# Mutating a minibinder against an SDR family oxidoreductase

The target was an SDR family oxidoreductase from Mesoaciditogaceae.

Target sequence: MKFKDKVVLITGAASGIGLATAKKFIEAGAVVAACDVNEDKLDEAKKSFGLKYKTYKMDVTEVDSVKAVVDEIVKELGRIDVLVNDAGAVKDKGLLENSDEDFDFTVDVNLKGTYNVTKAVMKYMVNQNAGNVVNVSSIVGVYGSVKQSAYSSAKAGVNILAKVWAKEFARYGIRVNSIAPGYVRTPLIANLSKEKIDEIKSRTALGRLAEPLEIANVILFLASDEASYITGQIIGVDGGMVM

Starting binder sequence: SQYYYGPLDVDQFDLDDETDVEYLELVVIDYRGFLAGEGDDEEAEARARARASLAALRAKAEAIGSALARRLLGYLD

Predicted structure:
Amino acid sequence: MKFKDKVVLITGAASGIGLATAKKFIEAGAVVAACDVNEDKLDEAKKSFGLKYKTYKMDVTEVDSVKAVVDEIVKELGRIDVLVNDAGAVKDKGLLENSDEDFDFTVDVNLKGTYNVTKAVMKYMVNQNAGNVVNVSSIVGVYGSVKQSAYSSAKAGVNILAKVWAKEFARYGIRVNSIAPGYVRTPLIANLSKEKIDEIKSRTALGRLAEPLEIANVILFLASDEASYITGQIIGVDGGMVM
Amino acid sequence: SQYYYGPLDVDQFDLDDETDVEYLELVVIDYRGFLAGEGDDEEAEARARARASLAALRAKAEAIGSALARRLLGYLD
Repeated sequence: MKFKDKVVLITGAASGIGLATAKKFIEAGAVVAACDVNEDKLDEAKKSFGLKYKTYKMDVTEVDSVKAVVDEIVKELGRIDVLVNDAGAVKDKGLLENSDEDFDFTVDVNLKGTYNVTKAVMKYMVNQNAGNVVNVSSIVGVYGSVKQSAYSSAKAGVNILAKVWAKEFARYGIRVNSIAPGYVRTPLIANLSKEKIDEIKSRTALGRLAEPLEIANVILFLASDEASYITGQIIGVDGGMVM
Repeated sequence: SQYYYGPLDVDQFDLDDETDVEYLELVVIDYRGFLAGEGDDEEAEARARARASLAALRAKAEAIGSALARRLLGYLD
């Protein structure tokens, strides 16, 4: 199996892209350290994914908790081979309607949370002289989007951090990349109006939303030895969407 | 929060299509996780819709009985 006996830490693992990514890594032979704030969702996913889905409650905004949880993962599983930073939150409001608290929260989860987890994990990857980090960003982190000042800027920051960390840790054989998904068919999107879905499709060269597992396939590729010369990249996974 | 768990229109999905079944497997896990938690008054209607959606999905999968539908039923158990 492509990831046999690999330990993959995924933040935001209980839903969406993180859940799909956990499924693909387990199918490929990995043990997943599945991290999320929502213990109930983690427990339900474990019922379906089995013993290779190891659950850890983690709020990425809580620095001391992140450090303690990462240390516990390494104590229990021995190493971390892949980090997938997928935890995120979004609160869409126009600039003049956006509260300072919502801006701060969005930046804390998406940007500072990615920093917190990566810092805690990277010390282990440096000691291993091996590791792969994939940041899950968004097309809005590349192009911007109306009503998304906090989210777009946080995801742009996540993109540039992949370049910084790729340069900083390449000497340890560690690769760091960011993916920028477009619109993905998640439960959140399933109940958008037909008109909104049709608008999204019309702006996407492939004429459809991505499946969550299509995003997961790119994450697995970037984490694999087949991507051994890819580092410091921001890779759009957006079906050719025009922003 | 109700935005997250709107009604699932099971008639939009083809349970003989692997892409639809794979998507629905993820949806089932997500909805079960939502239902396992404690809700407040704002979430009561969303929880009722989620339960109804899973029940409708189960009924459709049972009626079809194909290999993919049975695989989906495994997630609903």

Nothing here was measured in an experiment: all structures and effects on binding were predicted by computation.

1. E22D/G33S scored below the starting design, which remained the current lead. Both positions lay in the binder's first helix. The shorter D22 kept the contact with target L213 and formed a salt bridge to target K23, but also sat near the like charge of target E27. S33 rested against target E44, which glycine had only grazed, and binder Y75 gained contact with target F49. Charge repulsion or crowding at position 33 may have outweighed these additions.

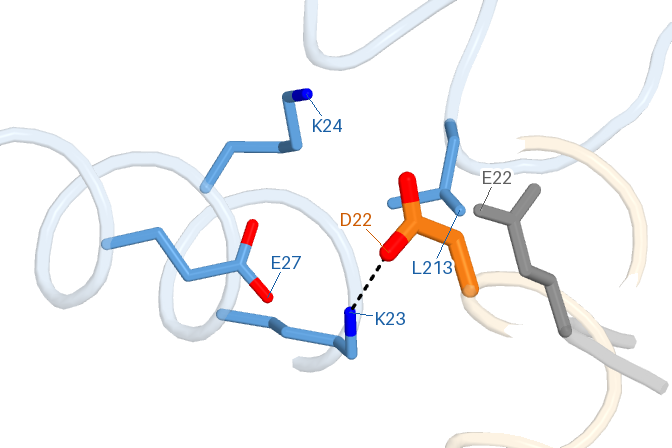
E22D beside target K23, K24, E27 and L213, with the old side chain in gray, the new one in orange and target residues in blue. Throughout, dashed lines are the polar contacts of just the one model drawn; some don't hold up in repeat predictions, and the text doesn't count them.

2. F13Y/D40S scored about level with the current lead and was not kept. Binder loop residue 13 only brushed target R185, with or without the added hydroxyl. Binder residue 40, also in a loop, made no lasting contact as aspartate or serine, so neither mutation had much interface to alter.

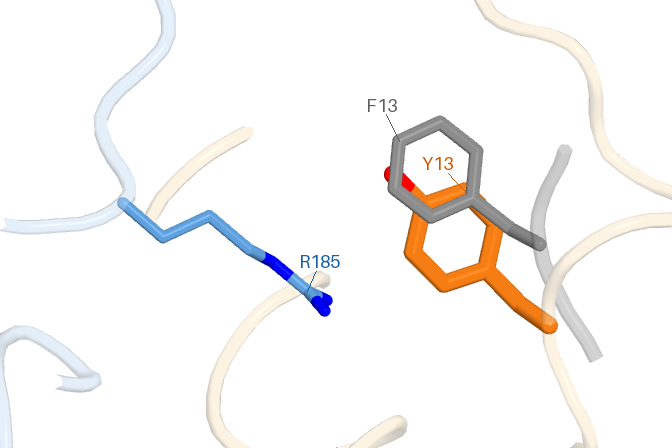
F13Y near target R185.

3. With E22D/I64V, the score was essentially unchanged, and the starting design stayed in place. Binder D22 again touched target L213 and paired with target K23, while position 64 in the second helix stayed off the interface. This hinted that G33S had hurt the first mutant, although the close approach to target E27 was also absent this time.

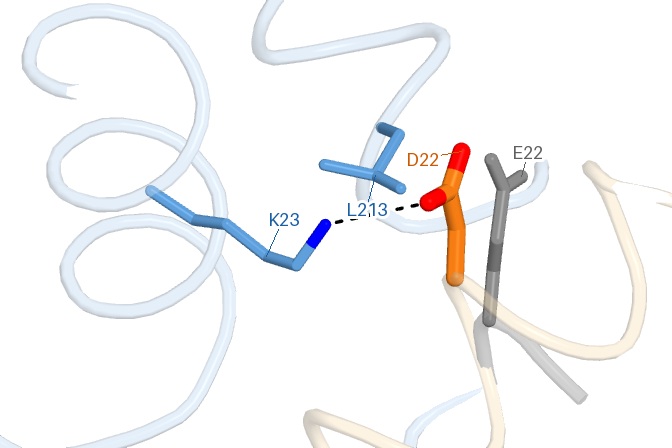
E22D with target K23 and L213.

4. T19D/R32K roughly matched the current lead and was set aside. In the first helix, D19 gave up threonine's contact with target E211 and only skimmed target R185. K32 preserved arginine's packing and salt bridge with target E44, losing both a hydrogen bond to target S48 and an unfavorable approach to target K47. The gains and losses may have cancelled.

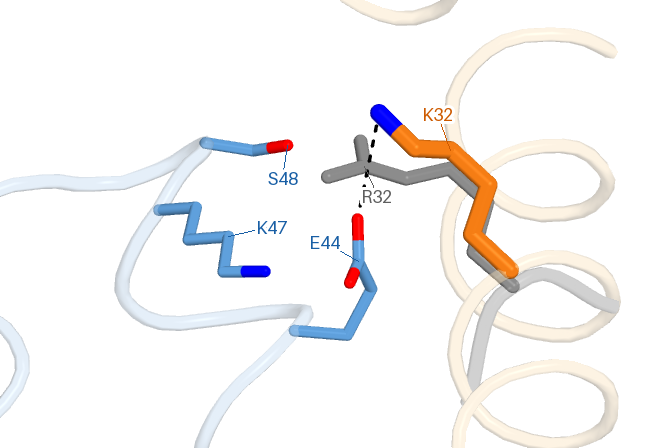
R32K among target E44, K47 and S48.

5. G6K/A36N made no appreciable difference in silico and was not carried forward. In the binder's opening loop, K6 lay against target N191, which glycine had hardly reached. In the first helix, N36 traded alanine's contact with target E44 for packing and a hydrogen bond to the backbone at target D40. New polar contacts often bring little, since the groups involved must give up contacts with water.

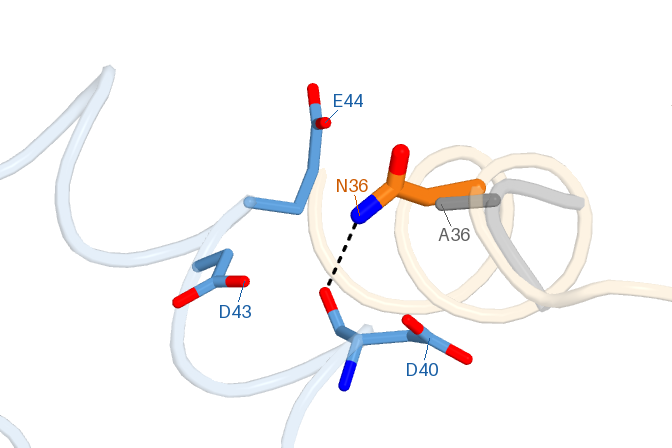
A36N alongside target D40, D43 and E44.

6. Y4Q/R32K outperformed the starting design in silico and became the current lead. In the opening loop, Y4 had leaned on target L188, whereas Q4 made only light contact with target P187, L188 and N191. Binder K32 again held target E44 while shedding the bond to target S48 and the proximity to target K47. Relief of repulsion may have helped, but R32K had brought no gain alongside T19D, and the contacts did not settle which mutation mattered.

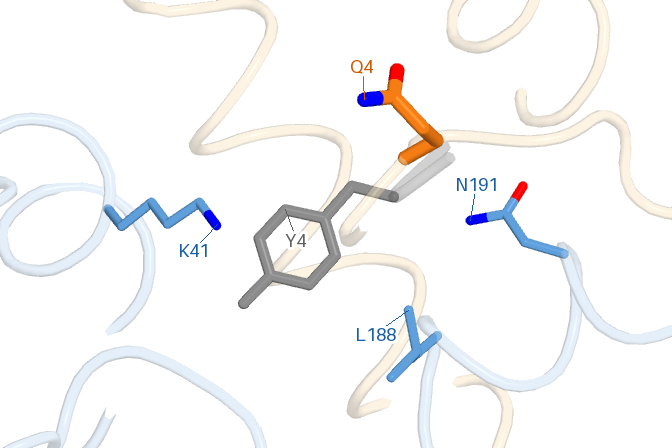
Y4Q with target K41, L188 and N191.

7. E38D/E43T scored on a par with the current lead, which was retained. Neither binder position, 38 in a loop or 43 in the second helix, engaged the target steadily before or after mutation. Shortening one acid and removing another away from the interface appeared to matter little.

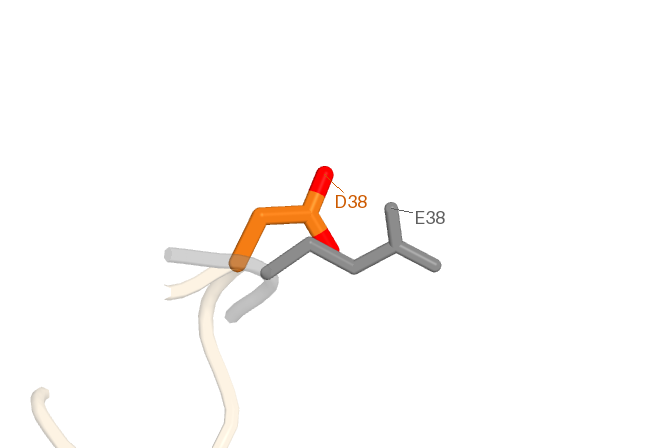
E38D, with no target residue close enough to be drawn.

8. Y5W/K32H underperformed the current lead in silico and was dropped. Tryptophan at binder loop position 5 reached target P187 but lost tyrosine's hydrogen bond to target K41. Histidine at 32, a side chain that is mostly uncharged at neutral pH, still touched target E44 but made no salt bridge. Either lost polar interaction could have caused the decline. Binder E22 also came close to the like charge of target E27.

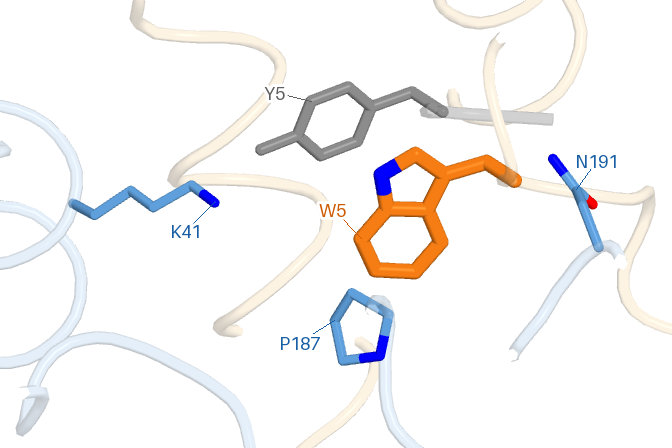
Y5W near target K41, P187 and N191.

9. T19S/I29V, which trimmed one carbon from each of two first-helix side chains, scored below the current lead. S19 kept only a trace of threonine's contact with target E211. Binder I29 had spanned target L19, A45, S48 and F49, but valine reached just the first two. Thinner packing at one or both sites was the likely cost, and both original residues stayed.

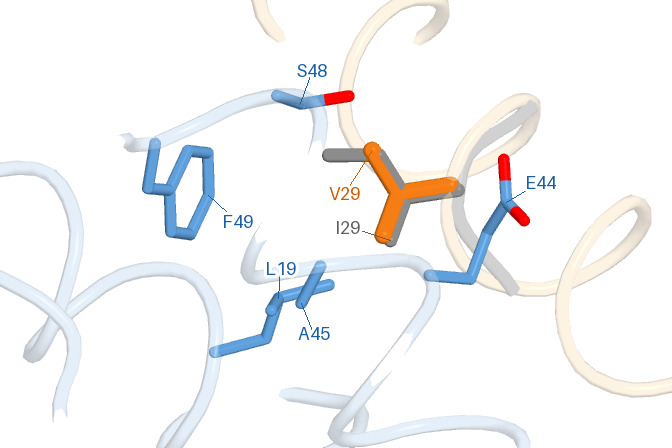
I29V amid target L19, E44, A45, S48 and F49.

10. The D20R/Y75H mutant underperformed in silico, leaving the current lead unchanged. Reversing the charge at first-helix position 20 replaced a salt bridge to target R185 with one to target E211. In the third helix, H75 hydrogen-bonded to target S48, where tyrosine had packed. Neighbors changed too: binder T19, Y23 and E25 lost interactions with target E211, T186 and K23, respectively, and binder E22 neared target E27. New contacts from binder Y5 and L26 apparently did not compensate.

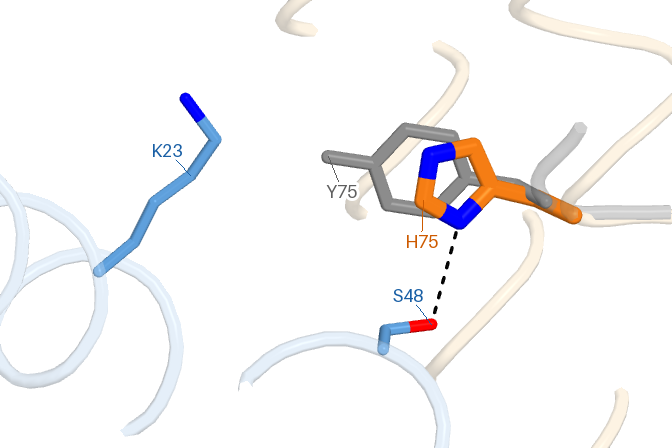
Y75H with target K23 and S48.

11. Y23W/F34L scored far below the current lead and was discarded. In the first helix, Y23 had lain against target R185 and T186, hydrogen-bonding to the latter's backbone. Tryptophan moved that bond to the backbone of target R185 and exchanged contact with target T186 for P212. Binder residue 34 merely grazed target K41 in either form. A poor fit of the larger ring was plausible, though F34L could have affected the binder's own fold.

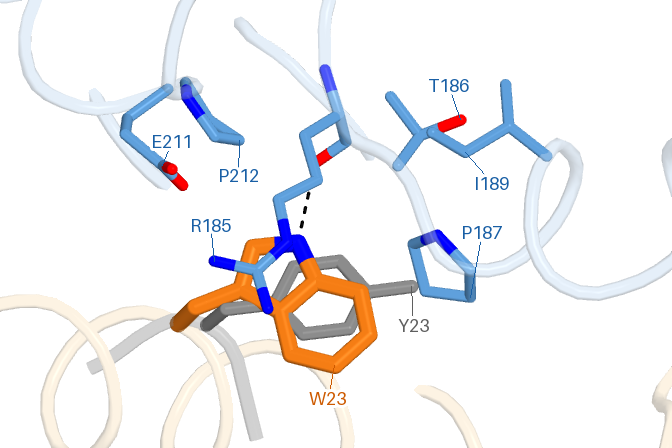
Y23W beside target R185, T186, P187 and P212.

12. G6Q/Y23F scored above the current lead and replaced it. Binder F23 lost the hydrogen bond to the backbone of target T186, yet kept its packing with target R185 and T186 and added P187 and P212. Loop residue 6 only swapped a faint contact with target N191 for one with target L188. Proline rings offer nonpolar surface, which may have suited a plain phenyl ring better than one bearing a hydroxyl.

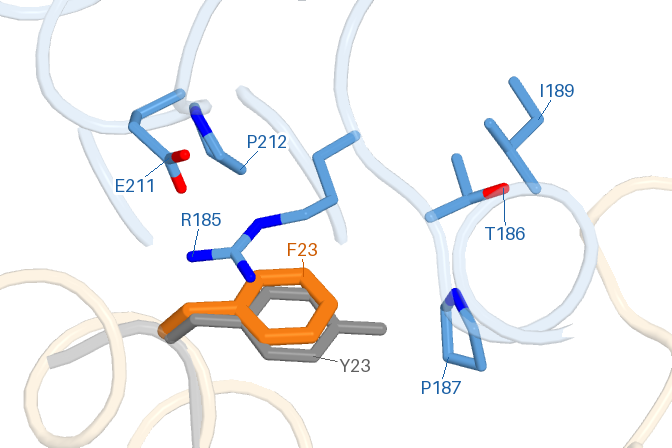
Y23F among target R185, T186, P187 and P212.

13. Q6G/D77Q was about even with the current lead in silico and was not adopted. Restoring glycine moved binder residue 6 from a slight touch on target L188 back to one on target N191, and the terminal residue 77 had no stable contact either way. Since undoing G6Q cost nothing evident, Y23F probably accounted for the preceding gain.

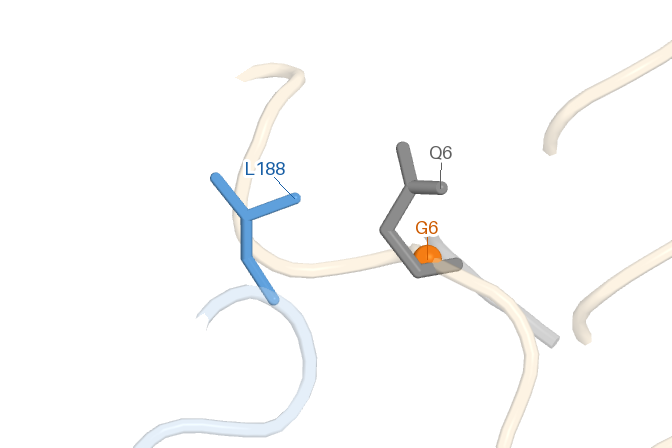
Q6G near target L188.

14. Q6E/P7Q outperformed the current lead in silico, and both mutations were carried forward. Binder E6 settled against target L188, which glutamine had only skimmed. Its loop neighbor Q7 lost the backbone hydrogen bond that proline had made to target N191, keeping just a glancing contact. Removing proline's constraint may have let the loop lie more favorably, but the two mutations were not tested apart.

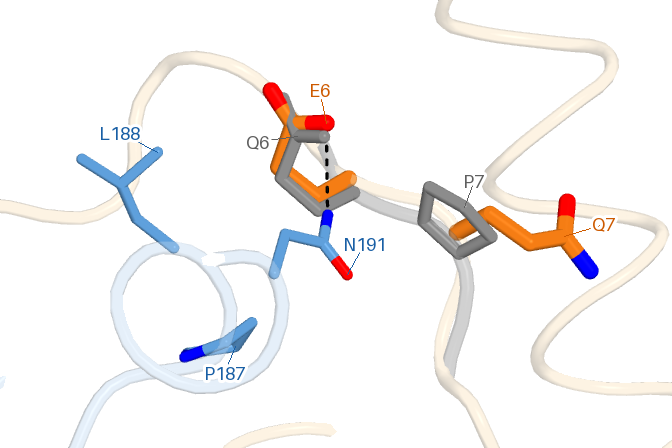
Q6E/P7Q alongside target P187, L188 and N191.

15. S1G/L26A underperformed the current lead by a wide margin in silico and was rejected. Binder residue 1 had no steady contact in either form. L26, in the first helix, had nestled among target L19, A20 and P212, whereas alanine scarcely reached L19. Binder E6, L8 and F23 also lost contact with target L188, P187 and P212, respectively, although binder I29 gained target E44. Emptying this hydrophobic site probably loosened the wider interface.

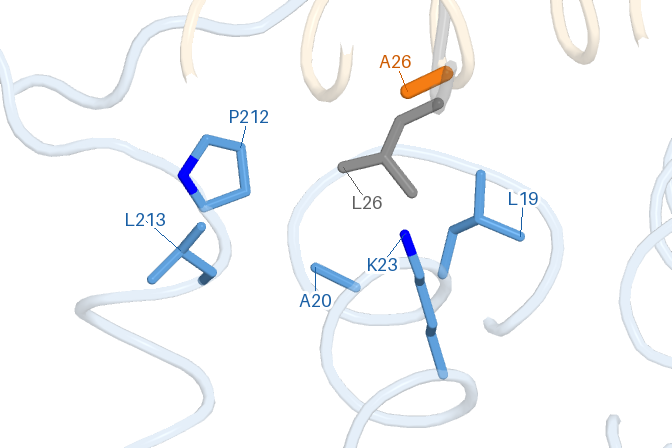
L26A with target L19, A20, K23, P212 and L213.

16. E6M/L26W scored far below the current lead, so neither mutation was kept. Binder M6 left target L188 and only brushed N191. W26 retained leucine's partners and added target K23, F49, P187 and L213, but the binder shifted on the target. Despite new contacts from binder T19, F23 and D30, binder Y5 lost its hydrogen bond to target K41, and binder L8 and F23 parted from target P187 and P212. The indole seemed too bulky to fit without displacing its neighbors.

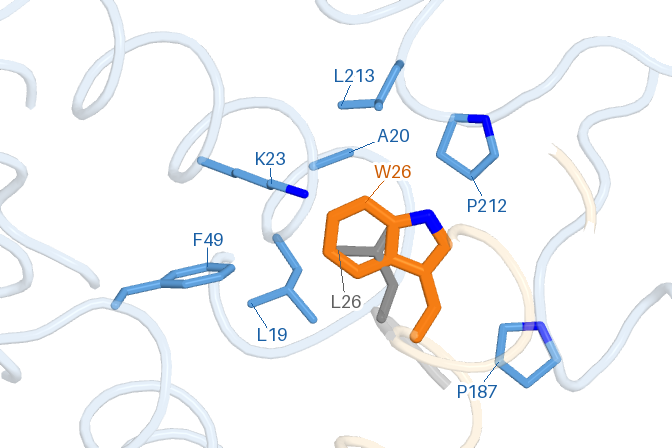
L26W amid target L19, A20, K23, F49, P187, P212 and L213.

17. L8W/Q12I, both in the opening loop, scored below the current lead and was not retained. L8 had sat against target P187, while the larger tryptophan made only fleeting contact with target P187 and A190. Isoleucine could not replace the hydrogen bond from Q12 to the backbone of target A190, and binder E6 slipped off target L188. Any of these losses could have contributed.

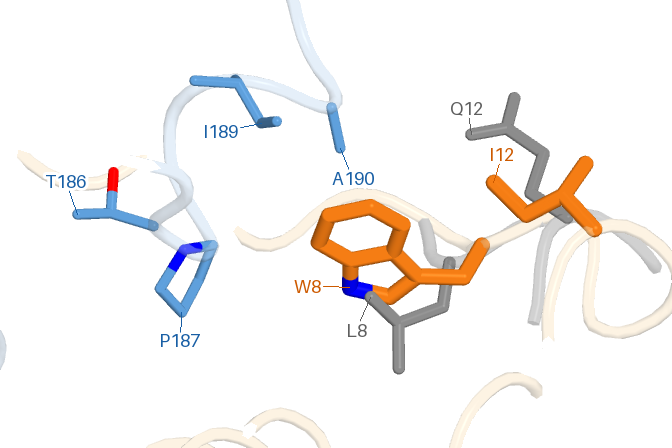
L8W/Q12I beside target T186, P187, I189 and A190.

The best design overall was mutant 14, which carried Y4Q/G6E/P7Q/Y23F/R32K. It scored far above the starting design, and its interface was predicted with confidence.

Final binder sequence: SQYQYEQLDVDQFDLDDETDVEFLELVVIDYKGFLAGEGDDEEAEARARARASLAALRAKAEAIGSALARRLLGYLD

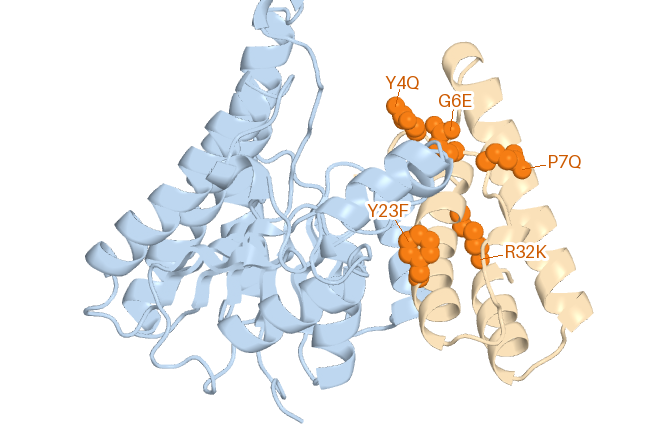
The final complex, with the target in pale blue, the binder in pale orange and side chains that differ from the start as orange spheres.

Against this target, the predictions favored a closely fitted hydrophobic face on the binder's first helix. That meant phenylalanine at 23 against target R185, T186 and P212, leucine at 26 against target L19, A20 and P212, and isoleucine at 29 against target L19, A45, S48 and F49. Complementary charges surrounded this face: binder D20, E25 and D30 paired with target R185, K23 and K41, and binder K32 with target E44.

The favored opening loop supplied hydrogen bonds from binder Y5 to target K41 and from binder Q12 to the backbone of target A190, with binder E6 resting on target L188. Binder L8 joined V27 and Y31 of the first helix in covering target P187.

The predictions disfavored mutants that shrank binder residue 26 or 29, put tryptophan at 5, 8, 23 or 26, reversed the charge at 20 or gave up the salt bridge at 32. Each of those changes came with a second mutation, so individual blame remained an inference. Overall, predicted binding appeared to depend more on side chains of fitting size and charge than on touching as much of the target as possible.